Designing a minibinder for a YbgC/FadM family thioesterase

The target, a YbgC/FadM family acyl-CoA thioesterase from a Rhodobiaceae bacterium: MSAAWPDLAGRIGEDGVHRLGVRVYYEDTDFSGVVYHASFLRFMERGRSDFMRWTGIDHNDLMDADGGLAFAVRKMTIDFIGSAGIDDVLSIETWMGDMRGASMLVKQRVLLDGRPIMIADVKVALVTRSGKPRRMPLWLRKIFAPHAPEGADVDGPE

The starting binder, of 71 residues: DPADTFKIKAESDDFKVEVEASSGQTVEVEQEVNGIKVKVQYDPKNGRWRLTVEFESFEAMDAFLKNVTIS

Predicted starting complex, target first:
């Protein structure tokens, strides 16, 4: 059954990959209609945020927990492969790599017509309001456990 | 040739990071400023640019990502 309109949520497929559709608008492009490379970073952020929401993590719950928690990007490695233009529909793919202590690897791709035009590894960490790293609490690690590869540190101590 | 360059910039009040690299040869350019480490690489075999950024703090990450342009 299709979701009720308006539903902008991405979906996790049977392959474990979350996919969010993004249409390119003029604000994303230069005057010639080519997507700014920095716009892809914003699309990827939407993908990560939607993935987290899909798993059941509400931003408000993080902000209320333990005096305020947030995910911070520690490192991004991005390969720019191809370009996109006005009116293109992109698929933003997001899935989990390894999870260790306070951090996890989030892997992403951007596809146009089924072809990867960008590939990224994004290392994120959970941080407190003061910016200090925080080991992911067990309740959060259990939410991520079904999405993590085998051997990820999902059941370790607090 | 604009198609052969990669420029990344992030700037706000007291913060500026700017790295520019040109293809045409194997290129690796790296800069570290204000808790942000930026590396730009070009691989002529693949014709691909690679950007690596690292952040020492949430504040550095937030300032960079909210202000970044890539051309």
């Amino acid at each position: 059954m299709s979701a009720a309109w308006p539903d902008l949520a991405g979906r996790i497929g049977e392959d474990g990959v979350h996919r969010l559709g993004v249409r390119v608008y003029y604000e994303d492009t230069d005057f010639s209609g080519v997507v700014y490379h920095a716009s892809f970073l914003r699309f990827m952020e939407r993908g990560r945020s939607d993935f987290m929401r899909w798993t059941g993590i509400d931003h408000n719950d993080l902000m209320d927990a333990d005096g305020g928690l947030a995910f911070a990007v520690r490192k991004m490695t991005i390969d720019f492969i191809g370009s996109a233009g006005i009116d293109d529909v992109l698929s933003i793919e997001t899935w989990m790599g390894d999870m260790r202590g306070a951090s996890m690897l989030v892997k992403q791709r951007v596809l146009l017509d089924g072809r990867p035009i960008m590939i990224a590894d994004v290392k994120v960490a959970l941080v407190t309001r003061s910016g200090k790293p925080r080991r992911m609490p067990l309740w959060l690690r259990k939410i991520f456990a079904p999405h993590a590869p085998e051997g990820a540190d999902v059941d370790g101590p607090e | 040739d604009p198609a052969d360059t990669f420029k990344i910039k992030a700037e706000s009040d007291d913060f500026k990071v700017e790295v520019e690299a040109s293809s045409g040869q194997t290129v690796e350019v790296e800069q570290e400023v204000n808790g942000i480490k930026v590396k730009v690489q070009y691989d002529p075999k693949n014709g691909r640019w690679r950007l690596t950024v690292e952040f020492e703090s949430f504040e550095a990450m937030d300032a960079f990502l909210k202000n970044v342009t890539i051309s």

The site is a stretch of target strand from Ala72 to Phe80, with Ile81 just beyond and a helix carrying His37, Ala38 and Leu41. The binder lays its fifth strand alongside, its Trp49, Leu51, Val53 and Phe55 forming backbone hydrogen bonds with the target's Phe80, Ile78, Met76 and Arg74, respectively. The binder's Ile70 reaches the helix.

Nothing here was measured: structures and binding effects alike are computational predictions. Each variant is made from the best design so far, the parent, and every swap is in the binder.

1. Problem: What happens with E56Y in a loop and F58W in the helix? Solution: Predicted binding is about unchanged, so the parent stays. Tyr56 gives up the glutamate's hydrogen bond with the target's Arg74, while Trp58 rests on the target's Ala72 as phenylalanine did. The larger ring appears to fit without adding anything.

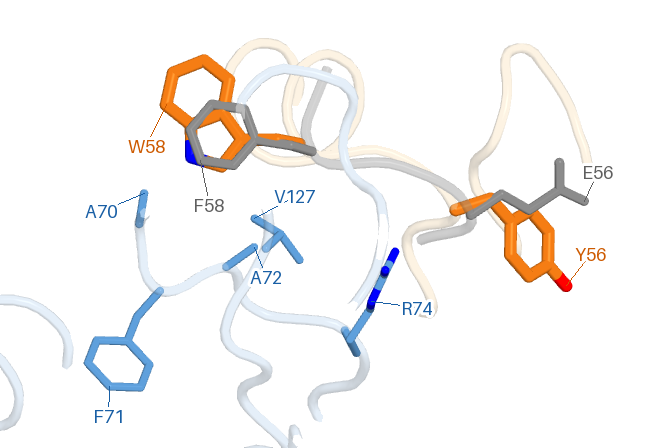
F58W and E56Y near the target's Ala72 and Arg74, with old side chains gray, new ones orange and target residues blue. In every panel, a dashed line is a polar contact in that particular model; the discussion ignores those that don't recur across predictions.

2. Problem: How do the strand swaps E54K and I70V fare? Solution: They leave predicted binding much as it was and are not kept. Lys54 still lies against the target's Lys75, now with like charges close together. Val70 trades isoleucine's contacts with the target's His37, Ala38, Leu41 and Phe80 for Tyr36. The binder's Phe6 and Leu51 pick up His37 and Leu41, respectively, which may compensate.

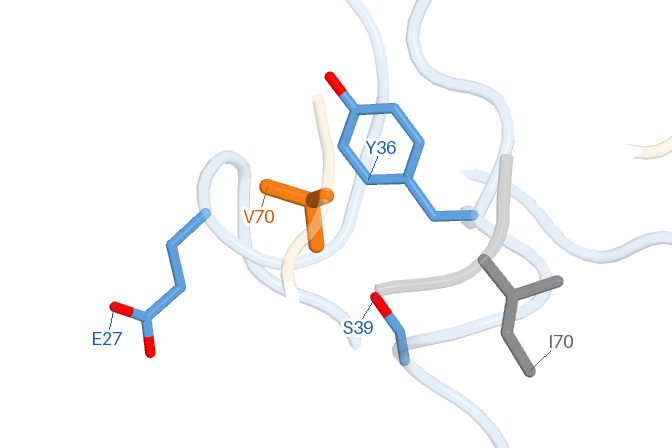
I70V near the target's Tyr36, with the old binder laid onto the new pose.

3. Problem: What follows from V53E and F55I in the fifth strand? Solution: The pair is predicted to weaken binding greatly and is dropped. No reliable pose emerges, so new contacts cannot be read. Val53 lay against the target's Met76, and Phe55 against Val73 and Arg74. Putting a charge beside methionine is a plausible cost, as is losing the ring.

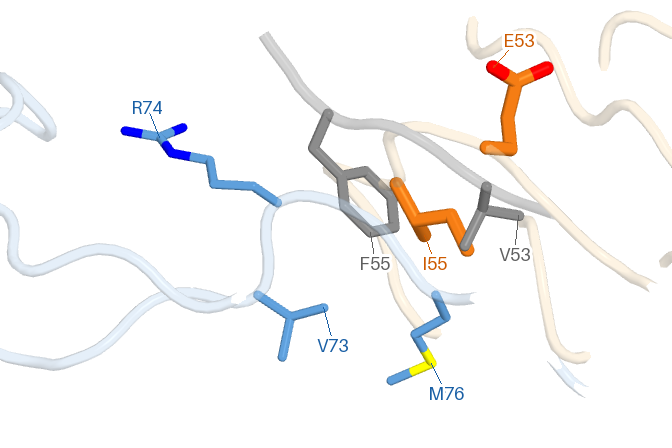
V53E and F55I with the target's Val73, Arg74 and Met76.

4. Problem: What about R48T and W49Y, early in that strand? Solution: The prediction hardly moves, and the parent stands. Thr48 only grazes the target's Phe80 and Ile81, where arginine leaned on Ile81. Tyr49 keeps the backbone hydrogen bond with Phe80, a link that needs no particular side chain.

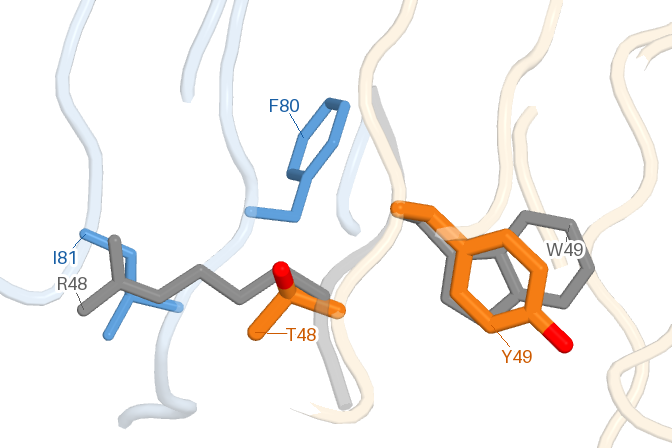
W49Y and R48T beside the target's Phe80 and Ile81.

5. Problem: How does the binder respond to E11K, R48Y and E56A? Solution: No real change in binding is predicted, and none is kept. Tyr48 extends beyond the target's Ile81 to Phe80 and Asp79, hydrogen bonding with the latter. Ala56 loses the bond to the target's Arg74, and position 11 stays off the interface. Extra contacts need not mean a better design.

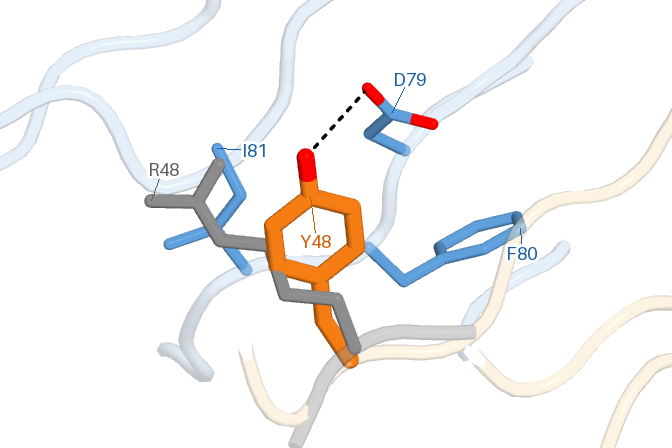
R48Y with the target's Asp79, Phe80 and Ile81.

6. Problem: What comes of R48K with the loop swaps S57T and V68W? Solution: This variant is predicted to weaken binding and is set aside. Lys48 exchanges the target's Ile81 for a salt bridge with Asp79, and Thr57, like serine, just brushes Arg74. Trp68 presses against the target's Ala38, Leu41 and Arg42, which valine scarcely reached. Its bulk may disturb the fit, since the binder's Val53 loses the target's Met76.

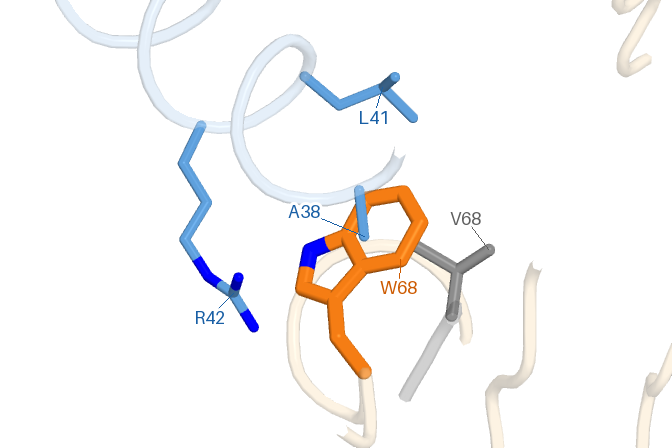
V68W beside the target's Ala38, Leu41 and Arg42.

7. Problem: What is the effect of E56A, E59K and T69E? Solution: Together they are predicted to strengthen binding, and this variant becomes the parent. Ala56 drops the hydrogen bond with the target's Arg74, Lys59 in the helix has no steady partner, and Glu69 skims the target's Ala38 as threonine did. These contacts do not explain the gain, and no single swap can be credited.

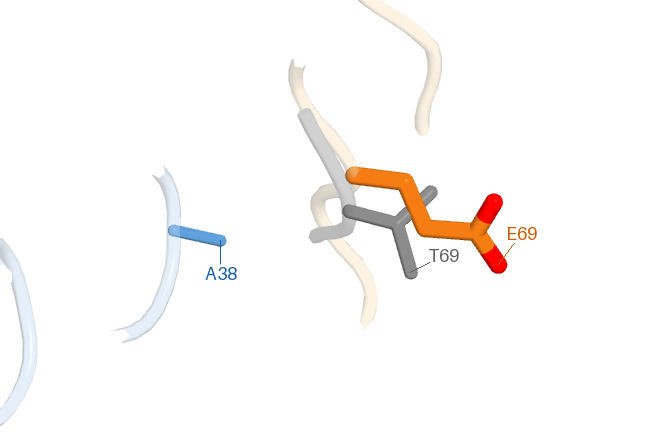
T69E near the target's Ala38.

8. Problem: Where do R48L, V53Y and F58W lead? Solution: Weaker binding is predicted, so the parent remains. Leu48 keeps the target's Ile81, and Trp58 adds Val127 to Ala72. Tyr53 retains its hold on the target's Met76 and also reaches Ile78. F58W was tolerated in variant 1, so crowding by a ring at position 53 is a reasonable suspicion, though unproven.

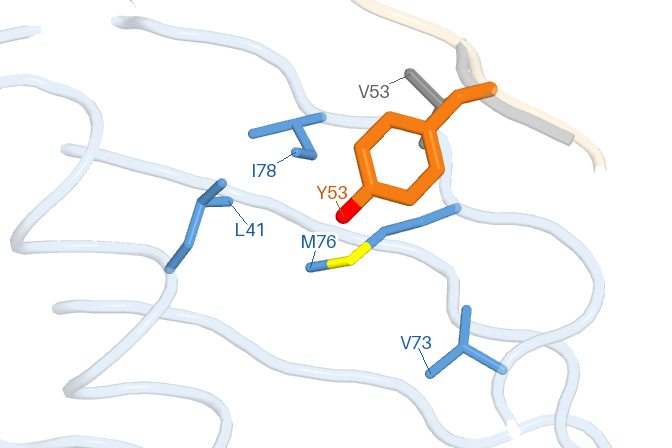
V53Y among the target's Leu41, Val73, Met76 and Ile78.

9. Problem: How do the strand swaps L51Y, V53L and I70M turn out? Solution: They are predicted to weaken binding sharply and are discarded. Tyr51 adds a hydrogen bond with the target's His37, and Leu53 still meets Met76. However, Met70 loses the target's Phe80, and the binder's Phe6 moves from Phe80 to His37. The larger residues at 51 and 53 may upset a closely fitted hydrophobic cluster.

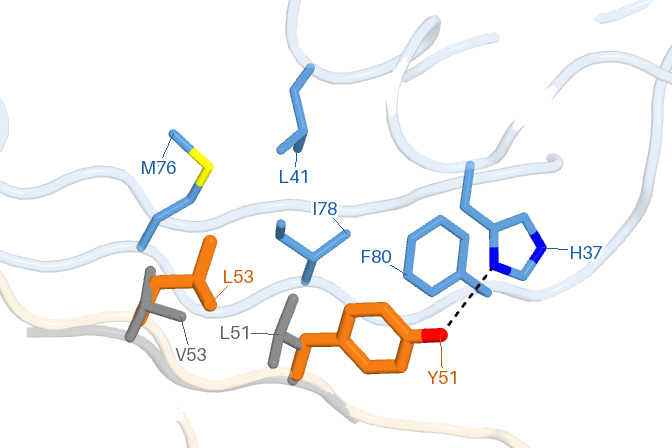
L51Y and V53L with the target's His37, Leu41, Met76, Ile78 and Phe80.

10. Problem: What do M61I in the helix and I70P in the last strand do? Solution: They are predicted to weaken binding, leaving the parent in place. Ile61 keeps the target's Ala72 but loses Val73. Pro70 leaves isoleucine's partners for the target's Tyr36, and the pose shifts. Valine made the same exchange without a net cost, so proline's rigid backbone and missing amide hydrogen may matter here.

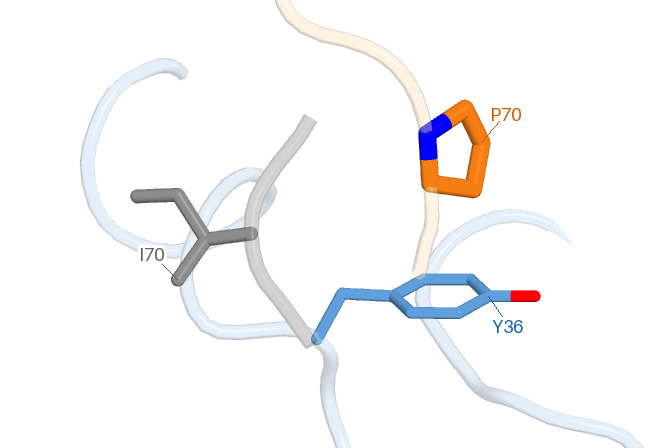
I70P near the target's Tyr36, with the old binder laid onto the new pose.

11. Problem: What if F6M, in the first strand, accompanies R48Y? Solution: Predicted binding holds level, and neither is adopted. Met6 takes over phenylalanine's contact with the target's Phe80, suggesting that a flexible hydrophobic chain can replace the ring. Tyr48 again spreads from the target's Ile81 to Asp79 and Phe80.

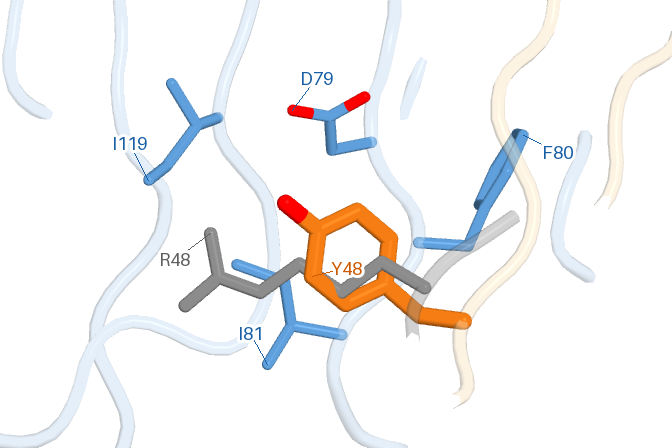
R48Y with the target's Asp79, Phe80, Ile81 and Ile119.

12. Problem: How do F15L and V19I in the second strand fare with S23A in a loop? Solution: They make little difference to predicted binding and are not retained. None of these positions steadily touches the target, before or after, although the binder's Phe55 regains side contact with the target's Arg74.

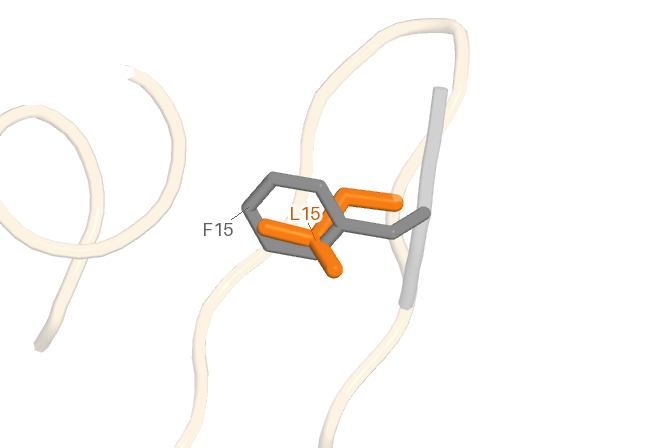
F15L, with no target residue close enough to draw.

13. Problem: What results from E54Q, F55W and I70L? Solution: The combination is predicted to weaken binding and is rejected. Gln54 stays against the target's Lys75, while Leu70 keeps the target's helix but loses Phe80. Trp55 spreads from the target's Val73 across Arg74, Lys75 and Met76, and the binder's Val53 loses its side-chain contact with Met76. The larger ring may be displacing its neighbour.

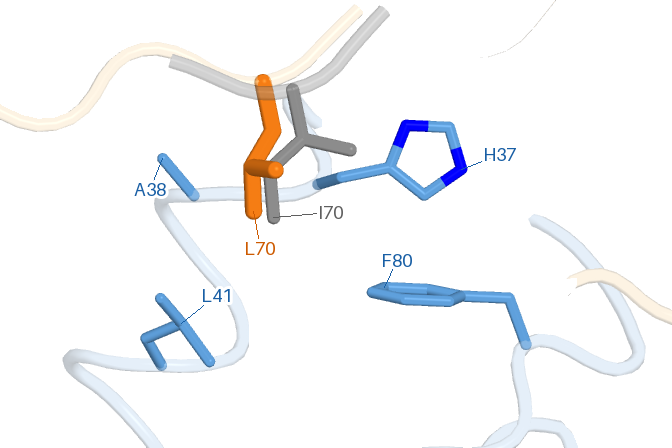
I70L with the target's His37, Ala38, Leu41 and Phe80.

14. Problem: What about Q25P in a loop and G47K in the fifth strand? Solution: The swaps are predicted to strengthen binding, making this the new parent. Neither position has a steady target contact, before or after, but the binder's Arg48 now lies against the target's Asp79. Adding proline and removing glycine both restrict a backbone, so a steadier binder is one possible explanation.

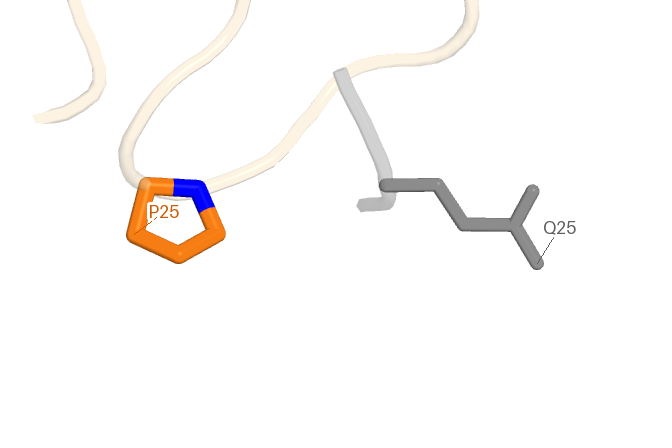
Q25P, with the old binder laid onto the new pose and no target residue close enough to draw.

15. Problem: How does the design take F6Y, L51E and L65D? Solution: Much weaker binding is predicted, and the parent is kept. Tyr6 adds the target's His37 to Phe80. Glu51 keeps the backbone bond with the target's Ile78 but loses Phe80, as does the binder's Ile70. Asp65 gives up leucine's faint touch on the target's Leu41. Acids probably suit these hydrophobic surroundings poorly, because shedding their water is costly.

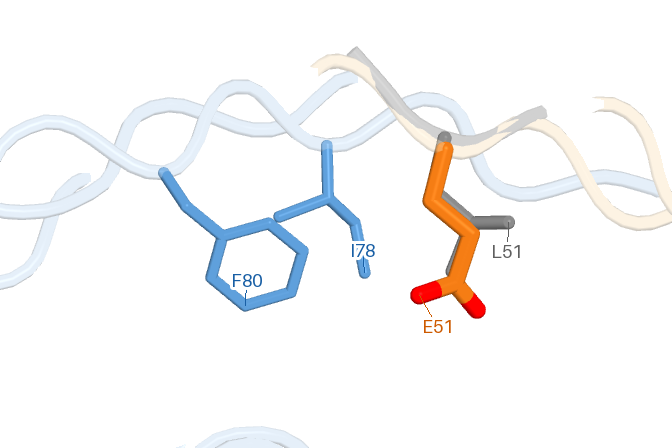
L51E beside the target's Ile78 and Phe80.

16. Problem: What happens when R48Y is paired with M61S? Solution: Binding is predicted to stay about the same, so the parent continues. Tyr48 replaces arginine's salt bridge to the target's Asp79 with a hydrogen bond. Ser61 gives up methionine's contacts with the target's Ala72 and Val73 but hydrogen bonds to the Val73 backbone. The binder's Leu65 now meets Val73, perhaps filling the gap.

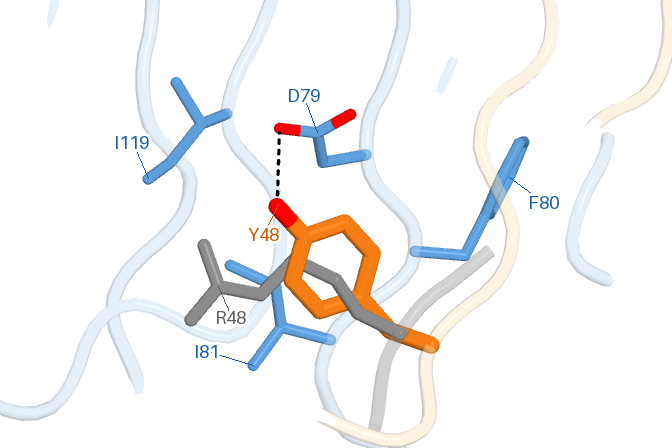
R48Y alongside the target's Asp79, Phe80, Ile81 and Ile119.

17. Problem: What do the strand swaps F6Q, F55V and E69L bring? Solution: They are predicted to weaken binding substantially and are left behind. Gln6 only grazes the target's Phe80, and Leu69 loses a slight touch on Ala38. Val55 keeps its backbone pairing with the target's Arg74 but no longer reaches Val73. Removing both phenylalanines likely thins the hydrophobic cover at each end of the site.

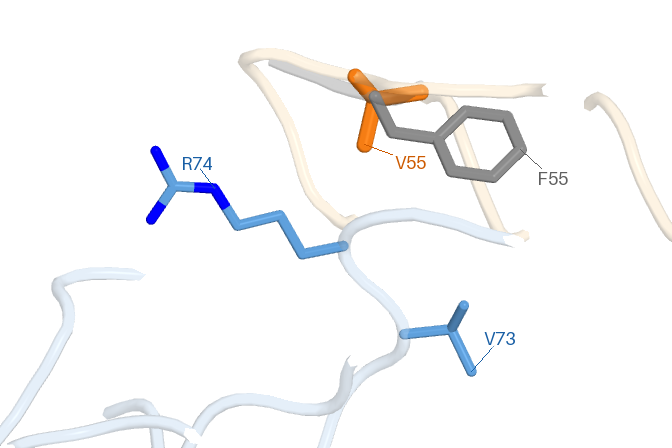
F55V beside the target's Val73 and Arg74.

18. Problem: How do W49H and L51F fare in the fifth strand? Solution: A large loss of binding is predicted, and the parent stays. Both residues keep their backbone bonds, and Phe51 adds side-chain contact with the target's Ile78 to that with Phe80. The contacts do not explain the loss. The ring may crowd position 51, or histidine may support the binder's fold less well than tryptophan.

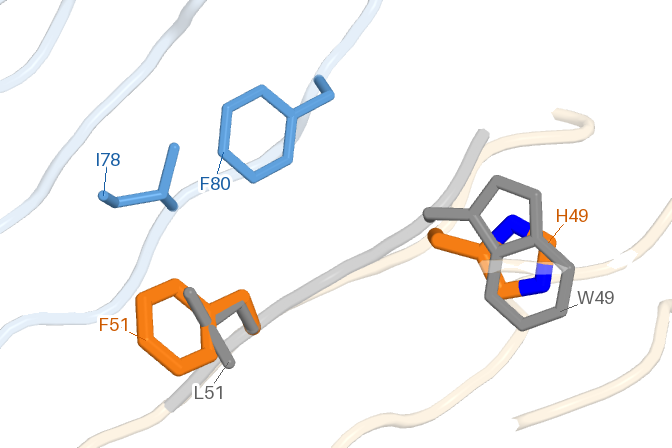
L51F and W49H with the target's Ile78 and Phe80.

19. Problem: What follows from R50E, V53R and I70Q? Solution: These swaps are predicted to weaken binding severely and are not carried forward. No dependable pose is found. Arg50 formed a salt bridge with the target's Asp79, which glutamate would be expected to repel. Val53 met the target's Met76, and Ile70 its His37, Leu41 and Phe80, so charged or polar replacements plausibly add to the cost.

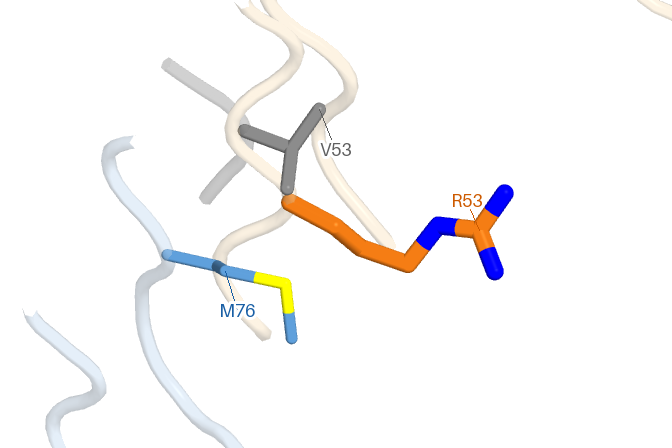
V53R near the target's Met76, with the variant laid onto the earlier design's pose.

The best design overall is variant 14, carrying Q25P, G47K, E56A, E59K and T69E. It is predicted to bind more strongly than the start, with a confidently modelled interface. Its sequence: DPADTFKIKAESDDFKVEVEASSGPTVEVEQEVNGIKVKVQYDPKNKRWRLTVEFASFKAMDAFLKNVEIS

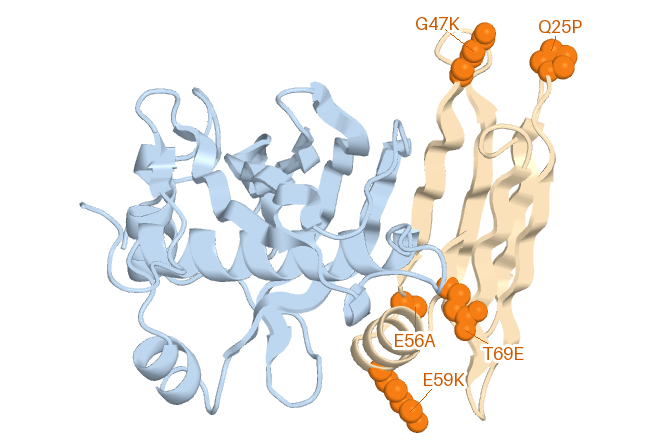
The final complex, with the target pale blue, the binder pale orange and side chains that differ from the start as orange spheres.

The predictions favor a binder strand paired with the target's backbone from Arg74 to Phe80, with closely fitted hydrophobic side chains: Leu51 against the target's Phe80, Val53 against Met76 and Phe55 against Val73. Every variant altering one of these binder positions is predicted to bind more weakly, though each includes other swaps. Around them, the favored binder has phenylalanine or methionine at 6 for the target's Phe80, isoleucine or valine at 70 near the target's helix, and Arg50 opposite the target's Asp79.

Binder positions 48, 56, 58 and 61 appear more forgiving, and the predicted gains come from swaps that make no firm target contact of their own. The predictions argue against charge or extra bulk at 51 and 53, resizing Phe55, putting proline at 70, and choosing a side chain merely because it touches more of the target.